# Tuning a nanobody against a C_GCAxxG_C_C family protein

The target was a C_GCAxxG_C_C family protein from Thermodesulfobacteriota.

Target sequence: MPVRSAVHSYTNERLNCAQSILKAFKERNDISSDEISAARKLGGGKADNGTCGALHSALRLLDDPEKKESVRKSFVEVAGSEQCREIRAQNLISCLQCVEVAARFLDKTDR

Starting nanobody: QVQLQESGGGLVQPGGSLRLSCAASGTISDFSLRGWYRQAPGKERELVASILFLGTTNYAESVEGRFTISRDNVKNTLYLQMNSLKPEDTAMYYCRDNLSNSWGQGTQVTVSS

In silico complex, binder last:
């Protein structure tokens, strides 16, 4: 259950939101431990253009541009923005909730 | 389309407790953020608490530690347990489903001595 695993990692394993997504899909997407470690730098809104780290990792794990766009749109509908700064300012959804949302849409989408 | 119906509001003394319920029906998405909002007279509607399918939550600072949001995924029902109620909690409380932008009709909570 990758969605439960992502939430567990963020809550209990000291992984940030980007790392939590990568670890949860490690086996399915053949993700190395080095890649997970490197994603630590993406926490706190440090992903490209201030993108939420959970969303950034989810999009990175998809090959199909149409699937990427679908996940991005669906995430924004729930979170209100793809920008970490805007999500935090609106305070309608927590960082942990962003991990759950990103993981669920990634898991739903076929590769 | 999601239809939402709140219940459980009422009049209670300061320090008291209430439990609100929100029954959901229709086309229910596991991906939607469910939440409780409230609106006091003359104030903007504000988020009180929200929850996702696996139980991840967010709370307004003013209610954290006193209110608990939960959900029953079998009954498709959202709950708000409100403890240590204060006069400032007096408001109309609304249930919302984020993806469908659906709101319930509201249930009044009045905290008064």
């Amino acid at each position: 259950m990758p969605v439960r695993s992502a939430v567990h990692s963020y809550t209990n394993e000291r992984l940030n939101c980007a790392q939590s997504i990568l670890k949860a899909f490690k086996e399915r997407n053949d993700i190395s431990s080095d890649e997970i470690s490197a994603a630590r730098k993406l926490g706190g809104g440090k992903a490209d253009n201030g993108t939420c780290g959970a969303l950034h990792s989810a999009l990175r794990l998809l090959d199909d541009p149409e699937k990427k766009e679908s996940v991005r749109k669906s995430f924004v509908e729930v979170a209100g923005s793809e920008q970490c700064r805007e999500i935090r300012a609106q305070n309608l959804i927590s960082c942990l909730q962003c991990v759950e949302v990103a993981a669920r849409f990634l898991d739903k989408t076929d590769r | 389309q999601v239809q939402l119906q709140e219940s459980g509001g009422g009049l209670v003394q300061p320090g008291g407790s209430l439990r609100l319920s929100c029954a959901a029906s229709g086309t229910i998405s596991d991906f939607s953020l469910r939440g409780w909002y409230r609106q006091a007279p003359g104030k903007e509607r504000e988020l009180v608490a929200s929850i996702l399918f696996l139980g991840t939550t967010n709370y307004a600072e003013s209610v954290e530690g006193r209110f608990t949001i939960s959900r029953d995924n079998v009954k498709n029902t959202l709950y708000l347990q409100m403890n240590s109620l204060k006069p400032e909690d007096t408001a109309m409380y609304y249930c919302r489903d984020n993806l469908s932008n659906s709101w319930g009709q509201g249930t009044q909570v009045t905290v008064s001595s």

Every structure described here, and every gain, loss or tie, was computed rather than measured.

## CDR2 and its CDR1 neighbours

The first mutant was T56I, in CDR2 (numbering is sequential along each chain). The binder's Thr56 lay against target Val7, Leu96, Gln97 and Glu100, with a backbone hydrogen bond to Gln97 and a side-chain one to Glu100. The mutant scored below the starting design, which remained the baseline. Its placement was uncertain, but losing the hydroxyl that bonded to Glu100 may have mattered in this background.

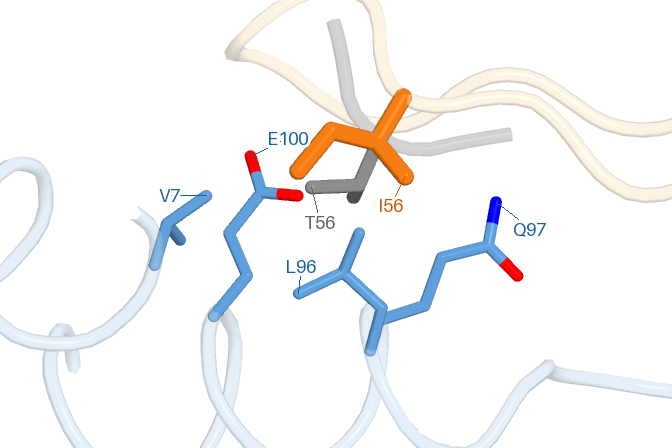
T56I is shown with the old side chain in gray, the new one in orange, and target Val7, Leu96, Gln97 and Glu100 in blue. In every panel, a dashed line is a polar contact in that particular model; the text goes by what most predictions agree on, which may be fewer bonds.

L33D/L52I changed Leu33, which grazed target Val78, Leu92, Ile93 and Gln97, and Leu52, which rested on target Gln97, Glu100 and Val101. The pair came out far behind in the prediction, with no reliable binding geometry. A carboxylate beside greasy residues could have been responsible, as could isoleucine's different branching against the helix.

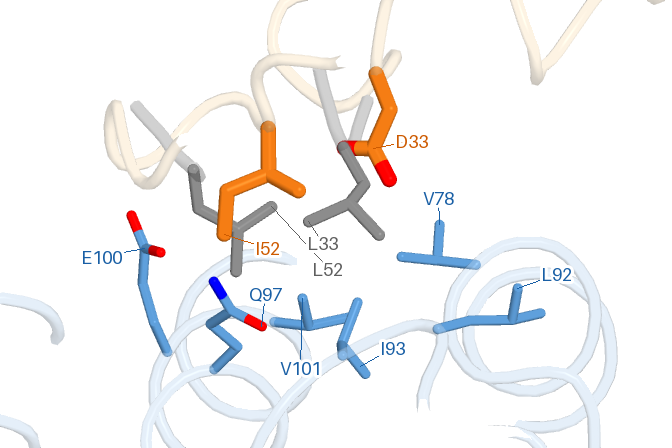
L33D/L52I is shown near target Val78, Leu92, Ile93, Gln97, Glu100 and Val101.

T56S returned to the threonine lying between target Val7, Leu96, Gln97 and Glu100. It scored far below the baseline and could not be placed with confidence. Serine keeps the hydroxyl but drops the methyl group, which suggests that nonpolar bulk or branching mattered here.

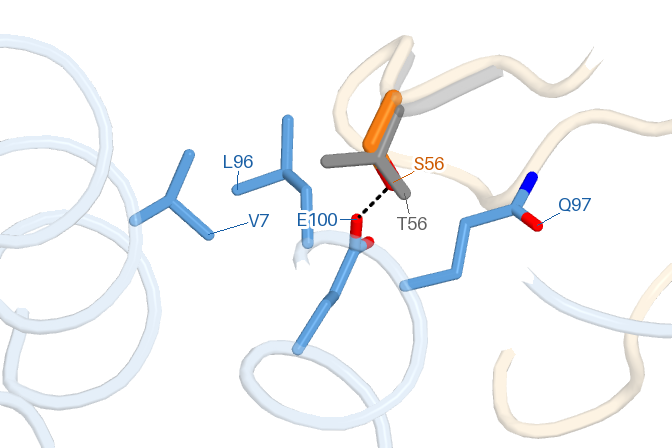
T56S appears with target Val7, Leu96, Gln97 and Glu100.

L33Y/L54Y replaced Leu33, at the fringe of target Leu92 and Ile93, and Leu54, which touched target Val3, Arg4 and Glu100 and made a backbone hydrogen bond to that glutamate. The mutant was inferior by the score. Its contacts were unresolved, though either ring may have been too large for a leucine's space.

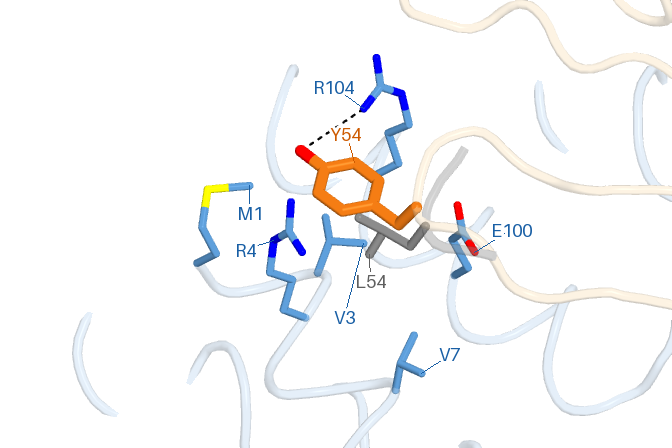
L54Y is drawn with nearby target residues, including Val3, Arg4 and Glu100.

F31W altered the CDR1 phenylalanine that leaned on target Arg104, Phe105 and Lys108. By the model, this mutant was less likely to bind. No dependable pose emerged, so it is only a guess that the larger indole fitted this helical patch less well.

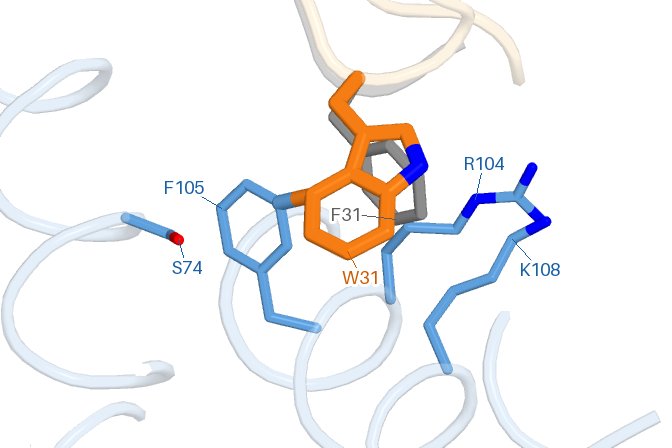
F31W is shown beside target Arg104, Phe105 and Lys108.

I51L changed a CDR2 residue that only brushed target Gln97. It scored below the baseline, and its position on the target was unclear. So slight a contact does not explain the loss; an effect on the loop's own shape is possible.

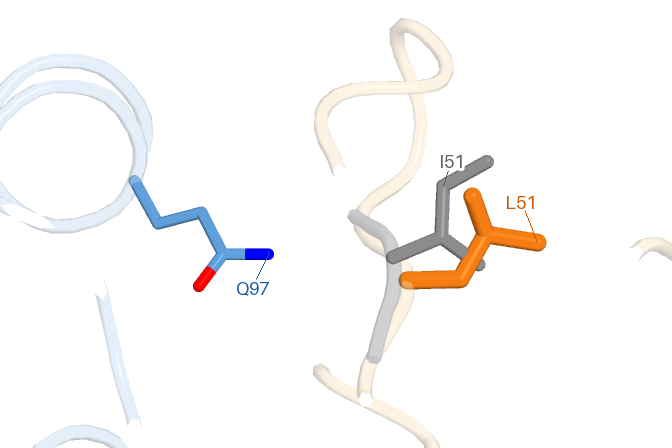
I51L appears next to target Gln97.

L52K/T57V edited Leu52, seated on target Gln97, Glu100 and Val101, and Thr57, which made a backbone hydrogen bond to target Ser94. The prediction put it far behind, without a trustworthy pose. Lysine might seem a partner for Glu100, but burying its charge near Val101 could be costly. The valine's share could not be separated.

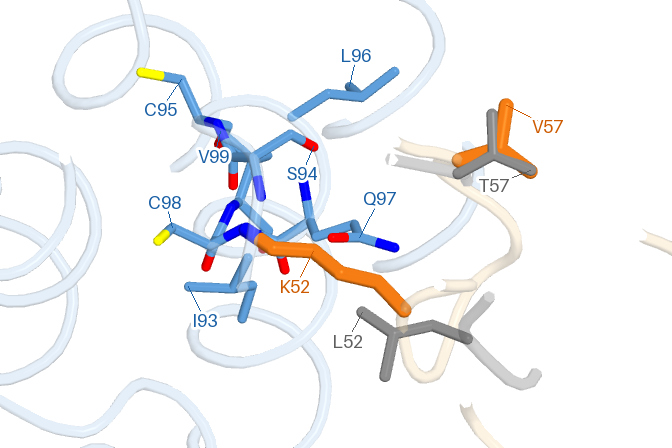
L52K/T57V is laid onto the earlier design's pose, beside target Ile93 through Val99.

S50N replaced a serine tied to target Gln97 by backbone and side-chain hydrogen bonds. The mutant came out behind in the prediction. Its geometry was unsettled, but the longer amide may have overshot a spacing that suited a small hydroxyl.

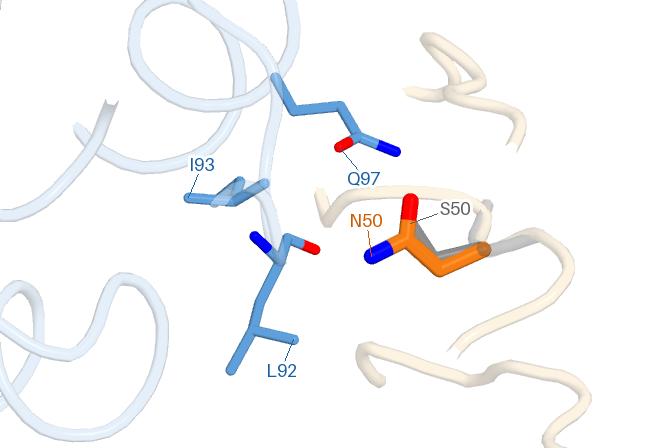
S50N is laid onto the earlier design's pose, with target Leu92, Ile93 and Gln97.

S50H/L52I/L99I changed that same serine, the leucine over target Gln97, Glu100 and Val101, and CDR3's Leu99, which touched target Glu77 and Val78. It scored far below the baseline and gave no credible pose. Crowding around Gln97 is plausible. Both mutants containing L52I fared very poorly, although neither isolated it.

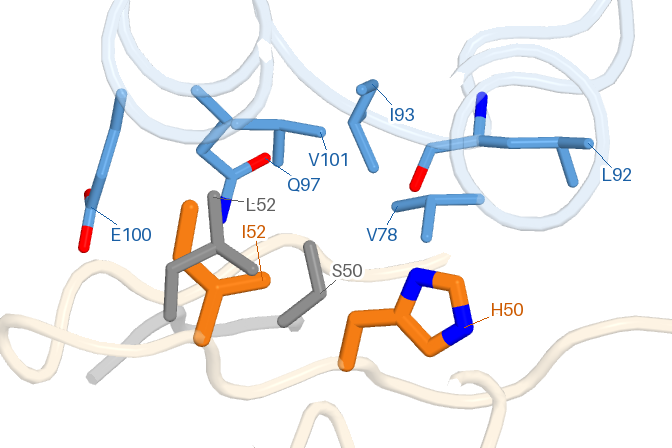
S50H and L52I are shown among target residues including Gln97, Glu100 and Val101.

## Around the target's Glu100 and Arg104

F53Q replaced a CDR2 phenylalanine that lay along target Arg104 and made a backbone hydrogen bond to target Glu100. The mutant came out far ahead in the prediction and became the baseline. Gln53 kept both interactions, while the binder's Asp30 lost its salt bridge to Arg104. These contacts do not explain the gain, though a flexible polar side chain may have suited the charged surroundings better than a ring.

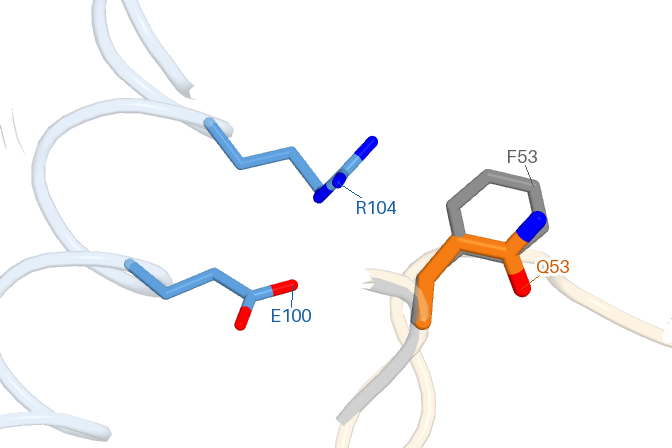
F53Q is shown with target Glu100 and Arg104.

D30E/T56I/N98T was built on the Gln53 design. Asp30 now only skimmed target Arg104, Thr56 still bonded to target Glu100 beside Val7 and Leu96, and Asn98 grazed target Glu77 and Val78. The mutant scored level with the baseline and was not kept.

Glu30 and Thr98 remained marginal, and Ile56 kept the threonine's contacts except those with Glu100. Binder Leu33 settled against target Ile93, but binder Ser50, Leu54 and Thr57 lost their links to target Leu92, Val3 and Ser94, respectively. Gains and losses may have cancelled.

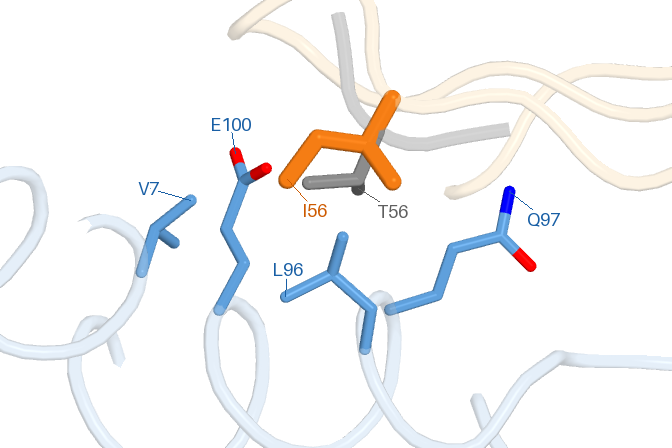
T56I is drawn against target Val7, Leu96, Gln97 and Glu100.

F31W/S50T/T57Q changed Phe31, on target Arg104, Phe105 and Lys108; Ser50, bonded to target Gln97 and the Leu92 backbone; and Thr57, bonded to target Ser94. It was far inferior by the score. Trp31 and Thr50 kept the old partners, and Thr50 and binder Leu33 both pressed against Leu92, but Gln57 lost the Ser94 bond. That loss hardly explains so large a drop. The tryptophan, already unfavorable alone, may have contributed.

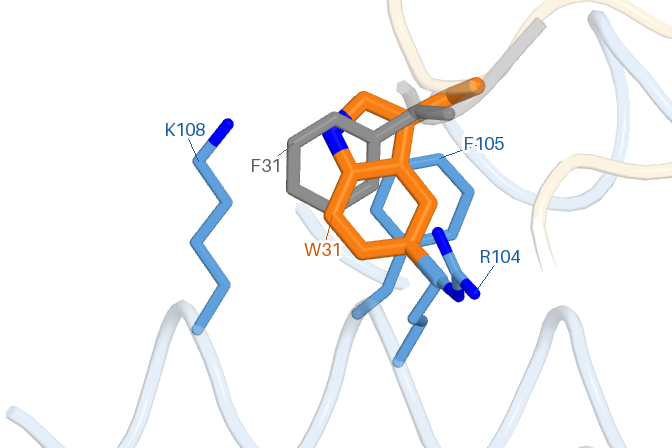
F31W appears with target Arg104, Phe105 and Lys108.

## The edges of the interface

L54F/N58P replaced Leu54, against target Val3, Arg4 and Glu100, and Asn58, which bonded to the backbone of target Asn91 and touched Ile93 and Ser94. By the model, it was far less likely to bind, and its pose was uncertain. Proline cannot donate asparagine's hydrogen bond and restricts the backbone, while the ring at position 54 may have fitted poorly.

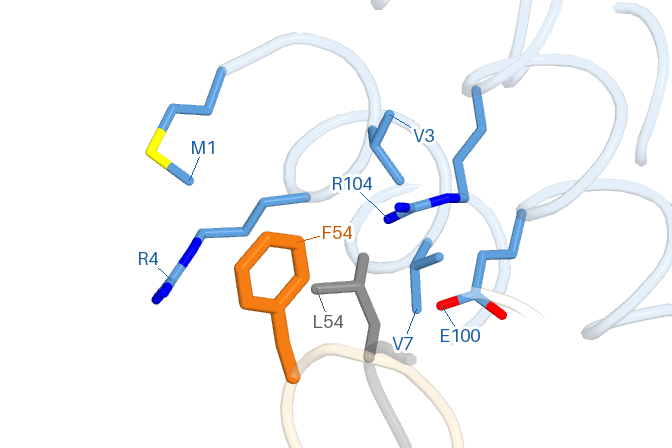
L54F is shown near target Val3, Arg4, Val7 and Glu100.

R34L/T56I/N98T changed Arg34, which had no consistent target contact, along with Thr56, by target Val7, Leu96, Gln97 and Glu100, and Asn98, at the edge of target Glu77 and Val78. The mutant scored above the baseline, and all three edits were carried forward.

Leu34 made no lasting contact, Thr98 stayed peripheral, and Ile56 again gave up only Glu100. Binder Leu33 took over from Asn58 against target Ile93, and binder Thr57 lost its bond to target Ser94. This mutant differed from the earlier tie only in carrying Leu34 and retaining Asp30, which hints at an indirect benefit from R34L that the contacts do not reveal.

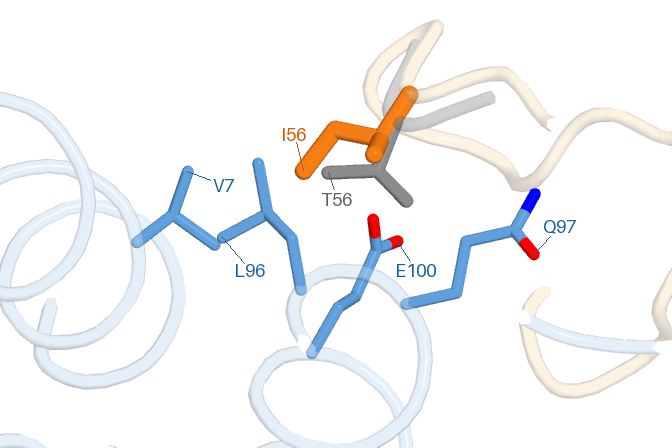
T56I is shown among target Val7, Leu96, Gln97 and Glu100.

D30E/I51V edited two light contacts, Asp30 near target Arg104 and Ile51 near target Gln97. It was superior by the score and became the baseline. Glu30 formed a salt bridge with Arg104, while Val51 still only brushed Gln97. Glutamate's longer reach is an appealing explanation, but the valine was not tested separately, and D30E had made no such bridge in the earlier background.

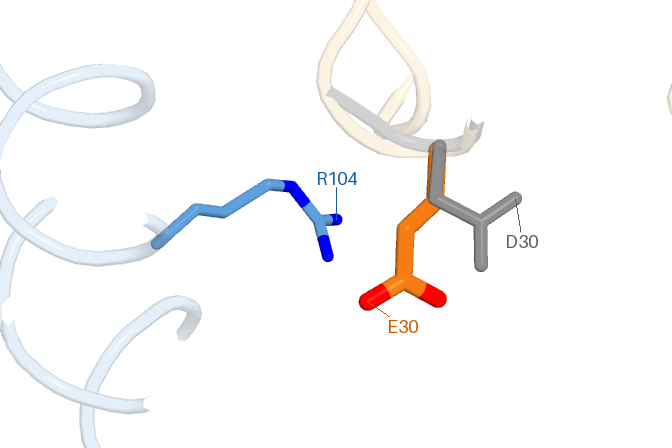
D30E is drawn beside target Arg104.

E30S/V51G/L54F changed the glutamate paired with target Arg104, the valine near target Gln97, and the leucine against target Arg4 and Glu100. It scored far below the baseline, and the nanobody shifted on the target.

Ser30 and Gly51 had no stable contacts, and Phe54 touched target Arg4 and Val7 without the backbone bond to Glu100. Binder Phe31 left target Phe105 and Lys108 and gained a backbone bond to Arg104. Binder Leu33 moved from target Ile93 to Glu100, and binder Tyr37 bonded to the backbone of target Leu92. A lost charge pair, a looser loop and a bulkier ring could each have contributed.

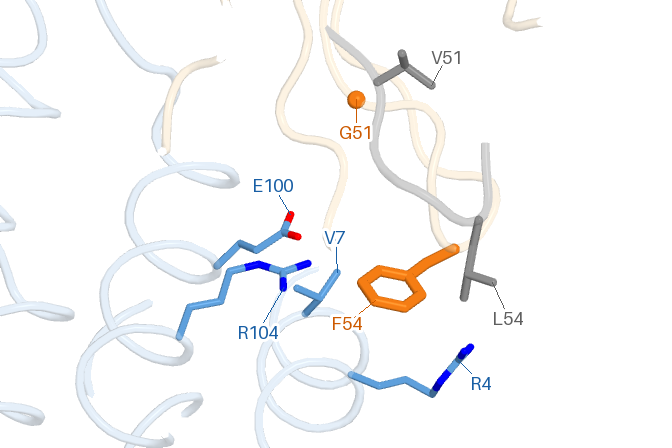
L54F and V51G are shown with target Arg4, Val7, Glu100 and Arg104, with the old binder laid onto the new pose.

## The whole interface

The best design carried D30E/R34L/I51V/F53Q/T56I/N98T. It came out far ahead of the start in the prediction, with a confidently modelled interface.

Final nanobody: QVQLQESGGGLVQPGGSLRLSCAASGTISEFSLLGWYRQAPGKERELVASVLQLGITNYAESVEGRFTISRDNVKNTLYLQMNSLKPEDTAMYYCRDTLSNSWGQGTQVTVSS

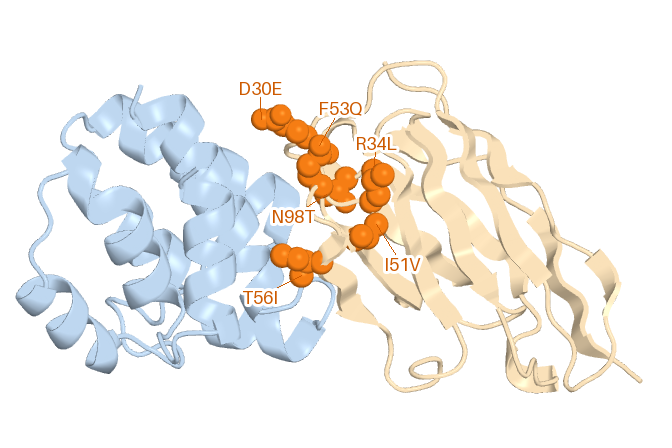
The final complex is shown with the target in pale blue, the binder in pale orange, and side chains that differ from the start as orange spheres.

The predictions favored a binder whose CDR2 fitted closely around the target's Gln97 and Glu100. That meant a small hydrogen-bonding serine at position 50, leucines at 52 and 54, and a branched side chain at 56, either threonine or, alongside the later edits, isoleucine. Glutamine in place of phenylalanine at 53, facing target Arg104, was the only gain traced to a single edit.

Around that core, the favored design set Glu30 against target Arg104 and Phe31 against target Arg104, Phe105 and Lys108. Its Leu33, Leu47 and Asn58 held the target's loop from Asn91 to Ser94, while Thr98 and Leu99 covered target Val78.

The predictions argued against Trp31, Asn50, Leu51 and Ser56 in the binder, each tested alone. With less certainty, because those edits came in combinations, they also disfavored aromatic rings at 54, replacing Leu33 or Leu52, and proline at 58.